Researcher: The target is the probable 26S proteasome regulatory subunit p27 from Torulaspora, possibly just one domain of it: MTNVQLNGSLADPWIVEQVANLEQLSLPQVLELKSHIESELDRNFDRLKGHGADLSSPLITEDGFPRQDIDVLEVRLLRNYLNMLRNDLRAVIDRSQPLLATHSSLPVASQTTSTPTAFAEIYGLIPRSPMHSAGCQNGDKLVSVASVNATNHSNLSFLQQTIQGNANVALPLRILREGQVLDLTVTPTDTWGGSGLLGARFKLI

The starting nanobody, numbered sequentially along its chain, is: QVQLVESGGALVQPGGSLRLSCAASGFTNRYFDMRWYRQAPGKEREWVAGMPAGSDSTSYEDSVKGRFTISRDDARNTVYLQMNSLKPEDTAVYYCNVNMFRDYWGQGTQVTVSS

Backbone model:
Amino acid sequence: MTNVQLNGSLADPWIVEQVANLEQLSLPQVLELKSHIESELDRNFDRLKGHGADLSSPLITEDGFPRQDIDVLEVRLLRNYLNMLRNDLRAVIDRSQPLLATHSSLPVASQTTSTPTAFAEIYGLIPRSPMHSAGCQNGDKLVSVASVNATNHSNLSFLQQTIQGNANVALPLRILREGQVLDLTVTPTDTWGGSGLLGARFKLI
Amino acid sequence: QVQLVESGGALVQPGGSLRLSCAASGFTNRYFDMRWYRQAPGKEREWVAGMPAGSDSTSYEDSVKGRFTISRDDARNTVYLQMNSLKPEDTAVYYCNVNMFRDYWGQGTQVTVSS
Repeated sequence: MTNVQLNGSLADPWIVEQVANLEQLSLPQVLELKSHIESELDRNFDRLKGHGADLSSPLITEDGFPRQDIDVLEVRLLRNYLNMLRNDLRAVIDRSQPLLATHSSLPVASQTTSTPTAFAEIYGLIPRSPMHSAGCQNGDKLVSVASVNATNHSNLSFLQQTIQGNANVALPLRILREGQVLDLTVTPTDTWGGSGLLGARFKLI
Repeated sequence: QVQLVESGGALVQPGGSLRLSCAASGFTNRYFDMRWYRQAPGKEREWVAGMPAGSDSTSYEDSVKGRFTISRDDARNTVYLQMNSLKPEDTAVYYCNVNMFRDYWGQGTQVTVSS
């Protein structure tokens, strides 16, 4: 048995910093933080499930002894971390409500079965660029990149900020092509031999 | 923004069945405890059923045990309440709930059990 989860109780340093400054974050920063916390939750719920446990089932048998089929210490550490992340997520969601109200009152466009709202068209795509390697084509309509979407792109300035802040990080990319939603992944880089981090241009639509 | 939207309420005869739905948006319901409450006319809102975060376990108020089943569909971000063997005393507005720093409630859906 290891104490890896005891060290993990110090949490992701980036999440800890962002939560500590939550009241000063802009809406795009709050939404990015929300996405990171959710990613950590998914990963650590999977870890907890892999240990044969969940957040609530008893760790003690009906006879009052610790369960022998699981690593009770590690499960307790995972539960503590998951509860910390859930509390952080509650704070982040609560913070986002007034920001959403002042920034936009538009309904969420990208729900499960509805056609998503695109905000830009991809053009000037350079061969072998990060966007080309991700599977993009000229004429594709951009729906989202990471947390950037039609409601928060700020005349593409938040898109540019997000790309510059996530160099060498794989980002989820959603596009609309011929009326179909495609989910791709792009890693912005400056090592592909051309200009810029993506190798494509965007025009507002 | 956090929203809960209930649907599926109807007028049914005693012994009938209904399935209520609670569609969640603005958060992933799997990360949080999801609950059903109900409120009959002139009475206080009372807890009916609950489903903890990240778990398939369920809990029920004594008067509905064996008749009502709460479930969760992660792909649709939706919680259900299957109500069987309905009785006139089940007549109420049914509310979906999640607690963050504060309680969020849906608008409610009316269930009426009457012959």

Modeller: Every structure and binding outcome here is a prediction from modelled complexes, not a measurement.

Researcher: What happens with F32M in the binder's CDR1 and F101Y in CDR3?

Modeller: Predicted affinity falls. Phe32 lies against the target's Leu89, Arg90 and Ile93, and methionine loses Ile93. Tyr101 meets the target's Ala91 and Asp94 just as phenylalanine does. A flexible chain may cover this helix less well than a ring, but either mutation could be responsible. The starting design remains the current lead.

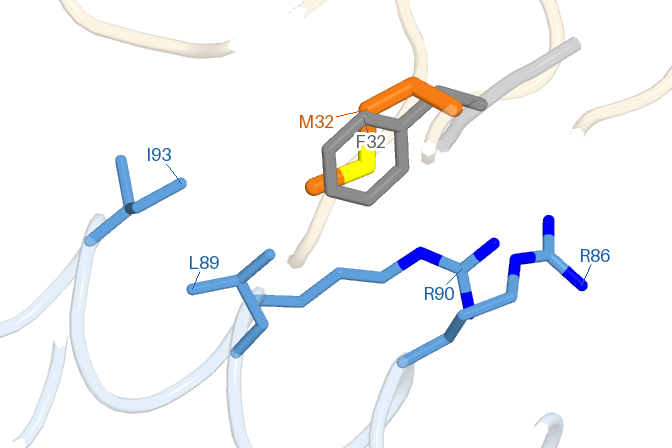
F32M beside target Arg86, Leu89, Arg90 and Ile93, with the old side chain gray, the new one orange and the target blue. These views use one predicted model apiece and draw its polar contacts as dashes; the discussion ignores those that don't recur across predictions.

Researcher: And F32L with A53S in CDR2?

Modeller: That gives a large predicted loss. The variant gives up the Phe32 ring and alters Ala53, which only grazes the target's Leu55 and Arg86. It has no reliable modelled placement, so contacts cannot explain the result. Neither mutation is kept.

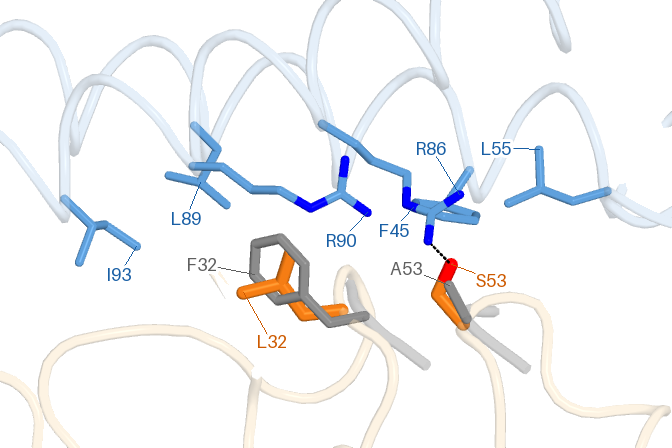
F32L and A53S with target Phe45, Leu55, Arg86, Leu89, Arg90 and Ile93.

Researcher: How about T28R in CDR1 with F101G?

Modeller: The pair is predicted to improve binding and becomes the current lead. Arg28, like threonine, only brushes the target's Glu38. Gly101 gives up the ring's contact with Ala91 and Asp94, the nanobody shifts, and its Met100 loses contact with the target's Arg90. The contacts offer no clear reason for a gain. Perhaps less bulk allows a better fit, or arginine suits the acidic surface nearby.

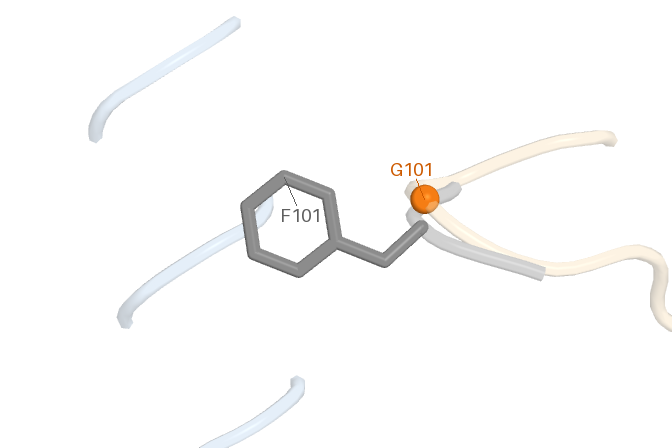
F101G, with the old binder overlaid on the new pose and no target residue near enough to draw.

Researcher: What do P52E and S57R, both in CDR2, do on that background?

Modeller: Predicted affinity rises, and this variant becomes the current lead. Pro52 has no lasting contact, and the binder's Ser57 just skims the target's Asp54. In a shifted pose, Glu52 rests against the target's Leu55 and hydrogen-bonds to its backbone and to Ser56. Arg57 hydrogen-bonds to the target's Ser56 and Ser57. These longer polar side chains appear to engage the loop well enough to offset Glu52 sitting near the like-charged Asp54, though their contributions cannot be separated.

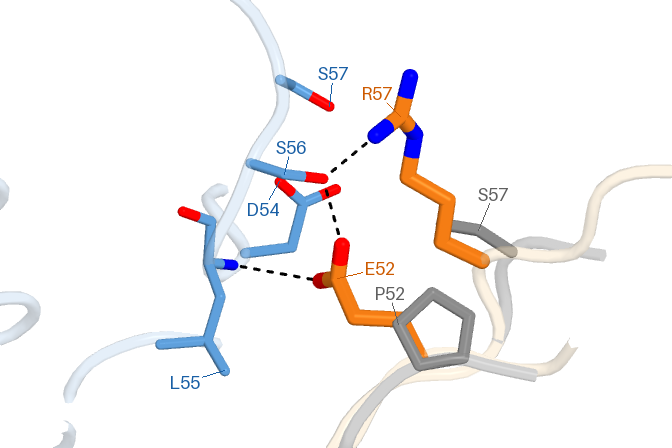
P52E and S57R beside the target loop of Asp54, Leu55, Ser56 and Ser57.

Researcher: What about G54M in CDR2 with M100Q in CDR3?

Modeller: Predicted affinity falls sharply, so the current lead stands. Gly54 hardly reaches the target's Phe45, whereas methionine contacts Leu41, Phe45 and Leu55. Met100 touches the target's Arg90 and Ile93 in this lead, and glutamine retains only Ile93. The pose moves, breaking the Glu52 bond to the Leu55 backbone and the binder's Arg30 salt bridge to Asp46. Added bulk may displace CDR2, or glutamine may suit its greasy neighbour poorly.

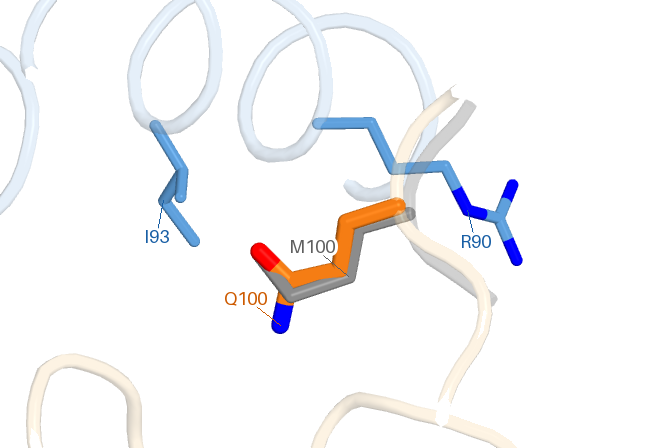
M100Q with target Arg90 and Ile93, the old binder overlaid on the new pose.

Researcher: Suppose CDR1 takes R30K and F32L.

Modeller: They are predicted to impair binding severely and are dropped. Arg30 forms salt bridges with the target's Asp42 and Asp46, but lysine reaches only Asp42. Leu32 loses the ring's packing against Leu89 and Arg90, keeping only glancing contact with Arg86 and Arg90. Loosening both parts of the loop together may be the cause.

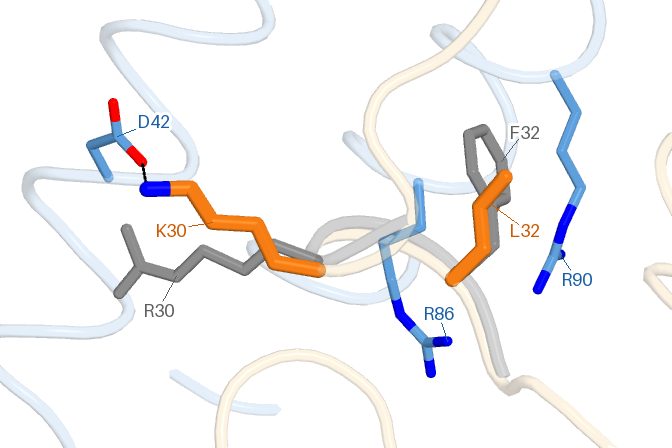
R30K and F32L with target Asp42, Arg86 and Arg90.

Researcher: What does R30Y do by itself?

Modeller: Predicted affinity is essentially unchanged, and Arg30 stays. Tyrosine trades the salt bridges to Asp42 and Asp46 for a hydrogen bond to the target's Lys49. This suggests that a positive charge is not essential here if another interaction replaces it.

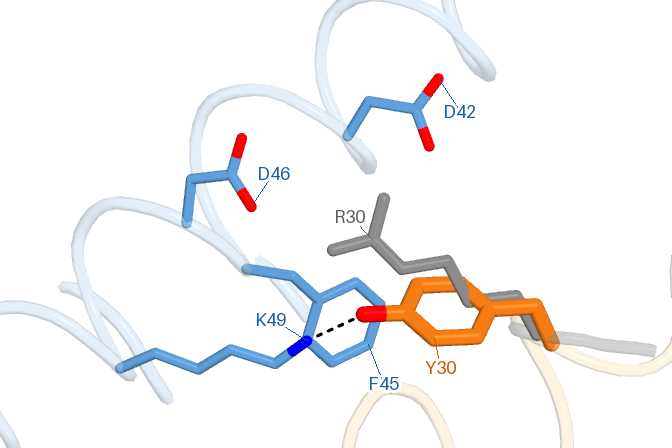
R30Y with target Asp42, Phe45, Asp46 and Lys49.

Researcher: And N99D in CDR3?

Modeller: There is no appreciable predicted gain or loss, so it is not adopted. Asparagine and aspartate both just skirt the target's Arg90, and the new charge forms no salt bridge. Small contacts appear elsewhere, including the binder's Phe32 with Ile93, without evident benefit.

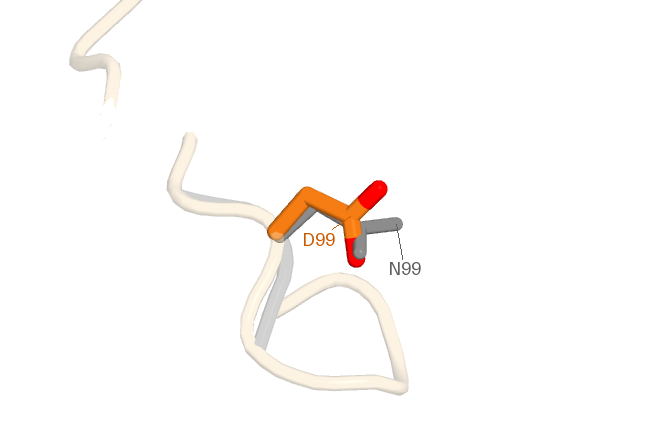
N99D, with no target residue near enough to draw.

Researcher: How does A53S fare alone?

Modeller: It brings a predicted loss, and Ala53 is retained. Alanine lightly touches the target's Phe45, Leu55 and Arg86. Serine presses against Arg86 and hydrogen-bonds to it, while the binder's Asp33 gains a salt bridge to that arginine. The added contacts don't explain the loss. One possibility is that a polar group is costly to bury beside Phe45 and Leu55.

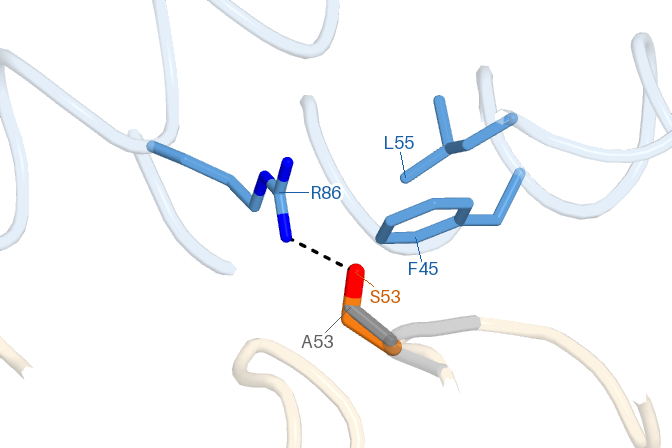
A53S with target Phe45, Leu55 and Arg86.

Researcher: What about A53E with Y104Q in CDR3?

Modeller: Predicted affinity drops steeply, and both are discarded. Glu53 forms a salt bridge with the target's Arg86 but also lies against Phe45 and Leu55, and Arg30 loses Asp46. Gln104 gives up tyrosine's faint contact with the target's Asp94 and Gln97. As with serine, polarity at position 53 may be the trouble, although this pair doesn't isolate it.

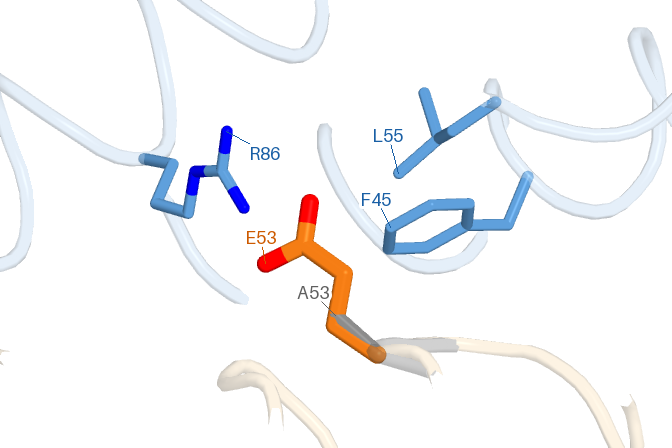
A53E with target Phe45, Leu55 and Arg86.

Researcher: What comes of Y31R in CDR1 with N99D?

Modeller: The result is a large predicted loss, leaving the current lead in place. Tyr31 nestles among the target's Glu38, Leu41, Asp42, Phe45 and Leu89, hydrogen-bonding to Asp42 and the Glu38 backbone. Arginine makes salt bridges with Glu38 and Asp42 but loses Phe45 and Leu89. Asp99 has no lasting contact. Since N99D alone is neutral, Y31R is the likely cause: charge pairing seems a poor substitute for a ring in this partly hydrophobic site.

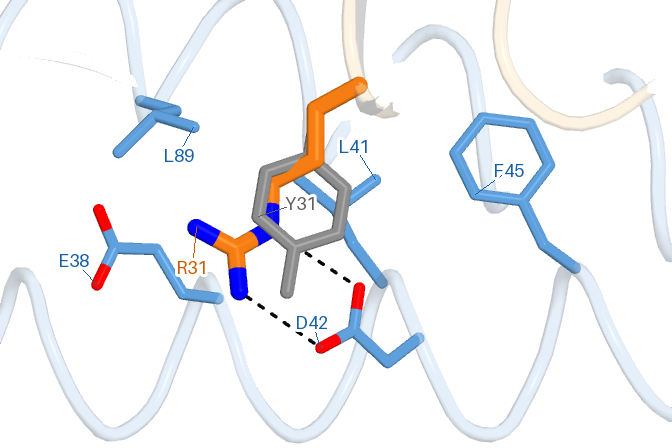
Y31R with target Glu38, Leu41, Asp42, Phe45 and Leu89.

Researcher: And D33E in CDR1 with Y104D?

Modeller: Predicted binding holds level, and neither is carried forward. Asp33 only grazes the target's Arg86, as Tyr104 does Asp94 and Gln97, and neither replacement holds a contact. Both positions seem peripheral in this pose. Arg30 also loses Asp46 at no apparent cost.

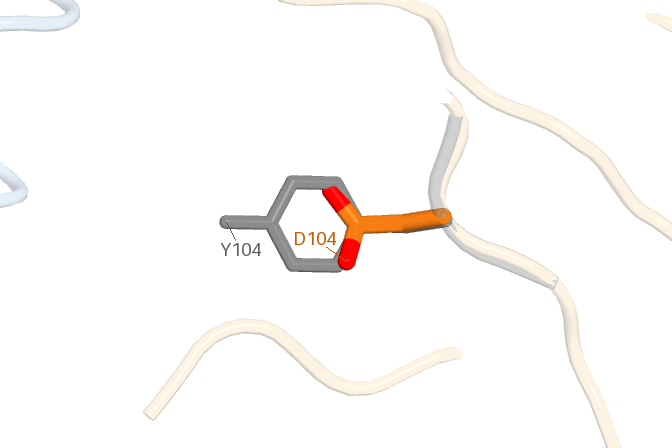
Y104D, with no target residue near enough to draw.

Researcher: How do R30E and F32M behave together?

Modeller: They are predicted to impair binding greatly, so the current lead stays. Glu30 replaces arginine's salt bridges with a negative charge beside the target's Asp42, while Met32 keeps Leu89 but loses Arg90. Repulsion would explain why glutamate fares badly where neutral tyrosine is tolerated, but thinner packing at position 32 may contribute.

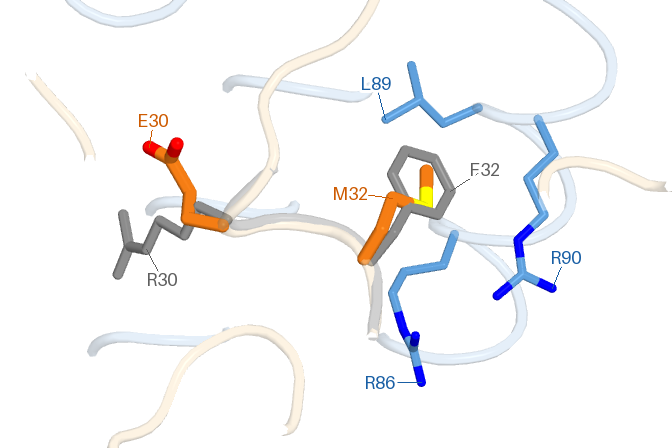
F32M and R30E with target Arg86, Leu89 and Arg90.

Researcher: What about R28M with Y104H?

Modeller: Predicted affinity hardly moves, and the pair is not kept. Arg28 brushes the target's Glu38 and Asp42, whereas methionine lies against Gly165. His104 has no persistent contact. The binder's Gln1 and Ala24 gain backbone hydrogen bonds to Gln97 and Asn168, while Arg30 loses Asp46. These changes may cancel out, and arginine does not look essential at position 28.

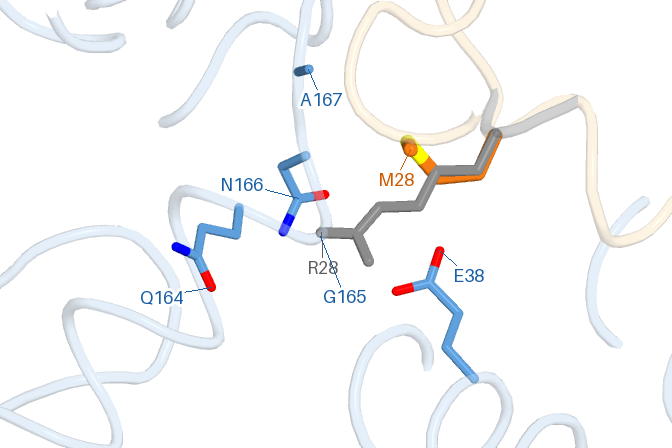
R28M with target Glu38, Gln164, Gly165, Asn166 and Ala167.

Researcher: And F32L with Y104K?

Modeller: The prediction is about even, so the current lead is unchanged. Leu32 loses Leu89 but sits against the target's Arg86 and Arg90, and Lys104 makes no stable contact. The binder's Asp33 gains a salt bridge to Arg86, while Arg30 loses Asp46. Leucine can evidently be tolerated, so the earlier F32L losses may depend on the accompanying mutations.

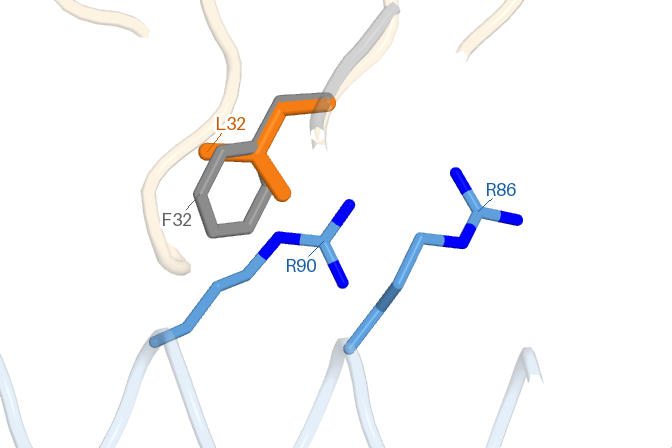
F32L with target Arg86 and Arg90.

Researcher: What does Y31F do?

Modeller: It yields a predicted gain and becomes the current lead. Phenylalanine keeps the ring's contacts with the target's Glu38, Leu41, Asp42, Phe45 and Leu89. The hydrogen bonds to Glu38 and Asp42 go, and the residue's backbone bonds to Arg86. The ring appears to be what matters, and tyrosine's hydroxyl may not repay the cost of shedding its water.

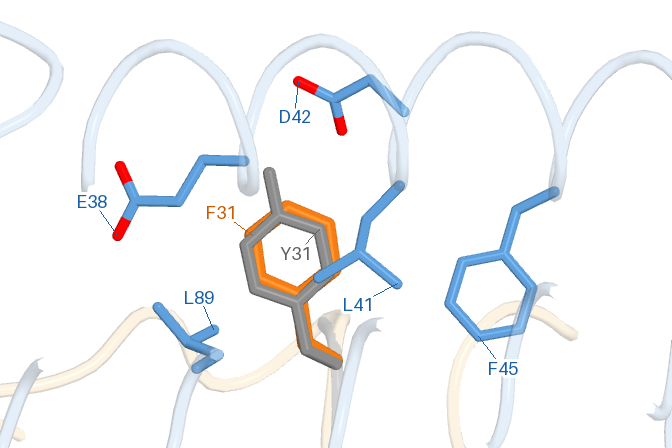
Y31F with target Glu38, Leu41, Asp42, Phe45 and Leu89.

Researcher: What about D33R with G101D?

Modeller: Predicted affinity falls a long way, and both are dropped. Arg33 loses aspartate's light contact with the target's Arg86. Gly101 only skims Arg90, but aspartate presses against the target's like-charged Asp94. The pose shifts, and Glu52 loses its hold on Leu55. Repulsion from Asp94 is a plausible cause, though a positive charge near Arg86 could also hurt.

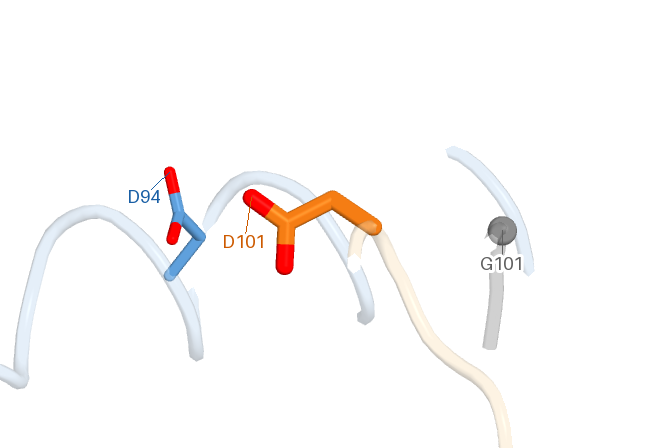
G101D with target Asp94.

Researcher: Which design is best overall?

Modeller: The one carrying T28R, Y31F, P52E, S57R and F101G, whose predicted binding is far better than the start's, with a confidently modelled interface: QVQLVESGGALVQPGGSLRLSCAASGFRNRFFDMRWYRQAPGKEREWVAGMEAGSDRTSYEDSVKGRFTISRDDARNTVYLQMNSLKPEDTAVYYCNVNMGRDYWGQGTQVTVSS

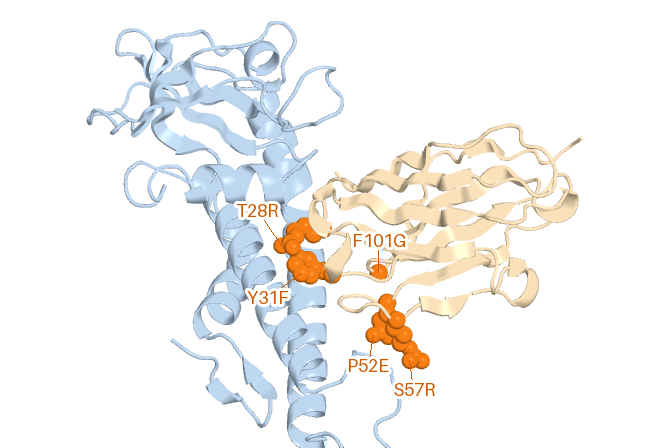
The whole final complex, with the target pale blue, the binder pale orange and side chains that differ from the start as orange spheres.

Researcher: What does this target want from a binder?

Modeller: The predictions favor a hydrophobic ring at binder position 31, set against the target's Leu41, Phe45 and Leu89, with phenylalanine doing best. Phe32 and Met100 extend that packing across Leu89 and Arg90, although leucine can serve at 32. Arg28 and Arg30 pair with the target's Asp42, and Arg30 with Asp46 too, but some uncharged replacements are tolerated. In CDR2, the favored combination is long polar side chains at 52 and 57, hydrogen-bonding to the target's Leu55 to Ser57 loop. Position 53 does best small and nonpolar, glycine suits 101, and 99 and 104 appear permissive.

The predictions disfavor replacing the ring at 31 with a charge, or making 53 polar. On evidence from paired mutations only, they also discourage acidic residues at 30 or 101, near the target's aspartates, and bulk at 54 combined with a polar residue at 100. An added salt bridge or hydrogen bond does not by itself mean a predicted gain, especially beside the target's hydrophobic patch.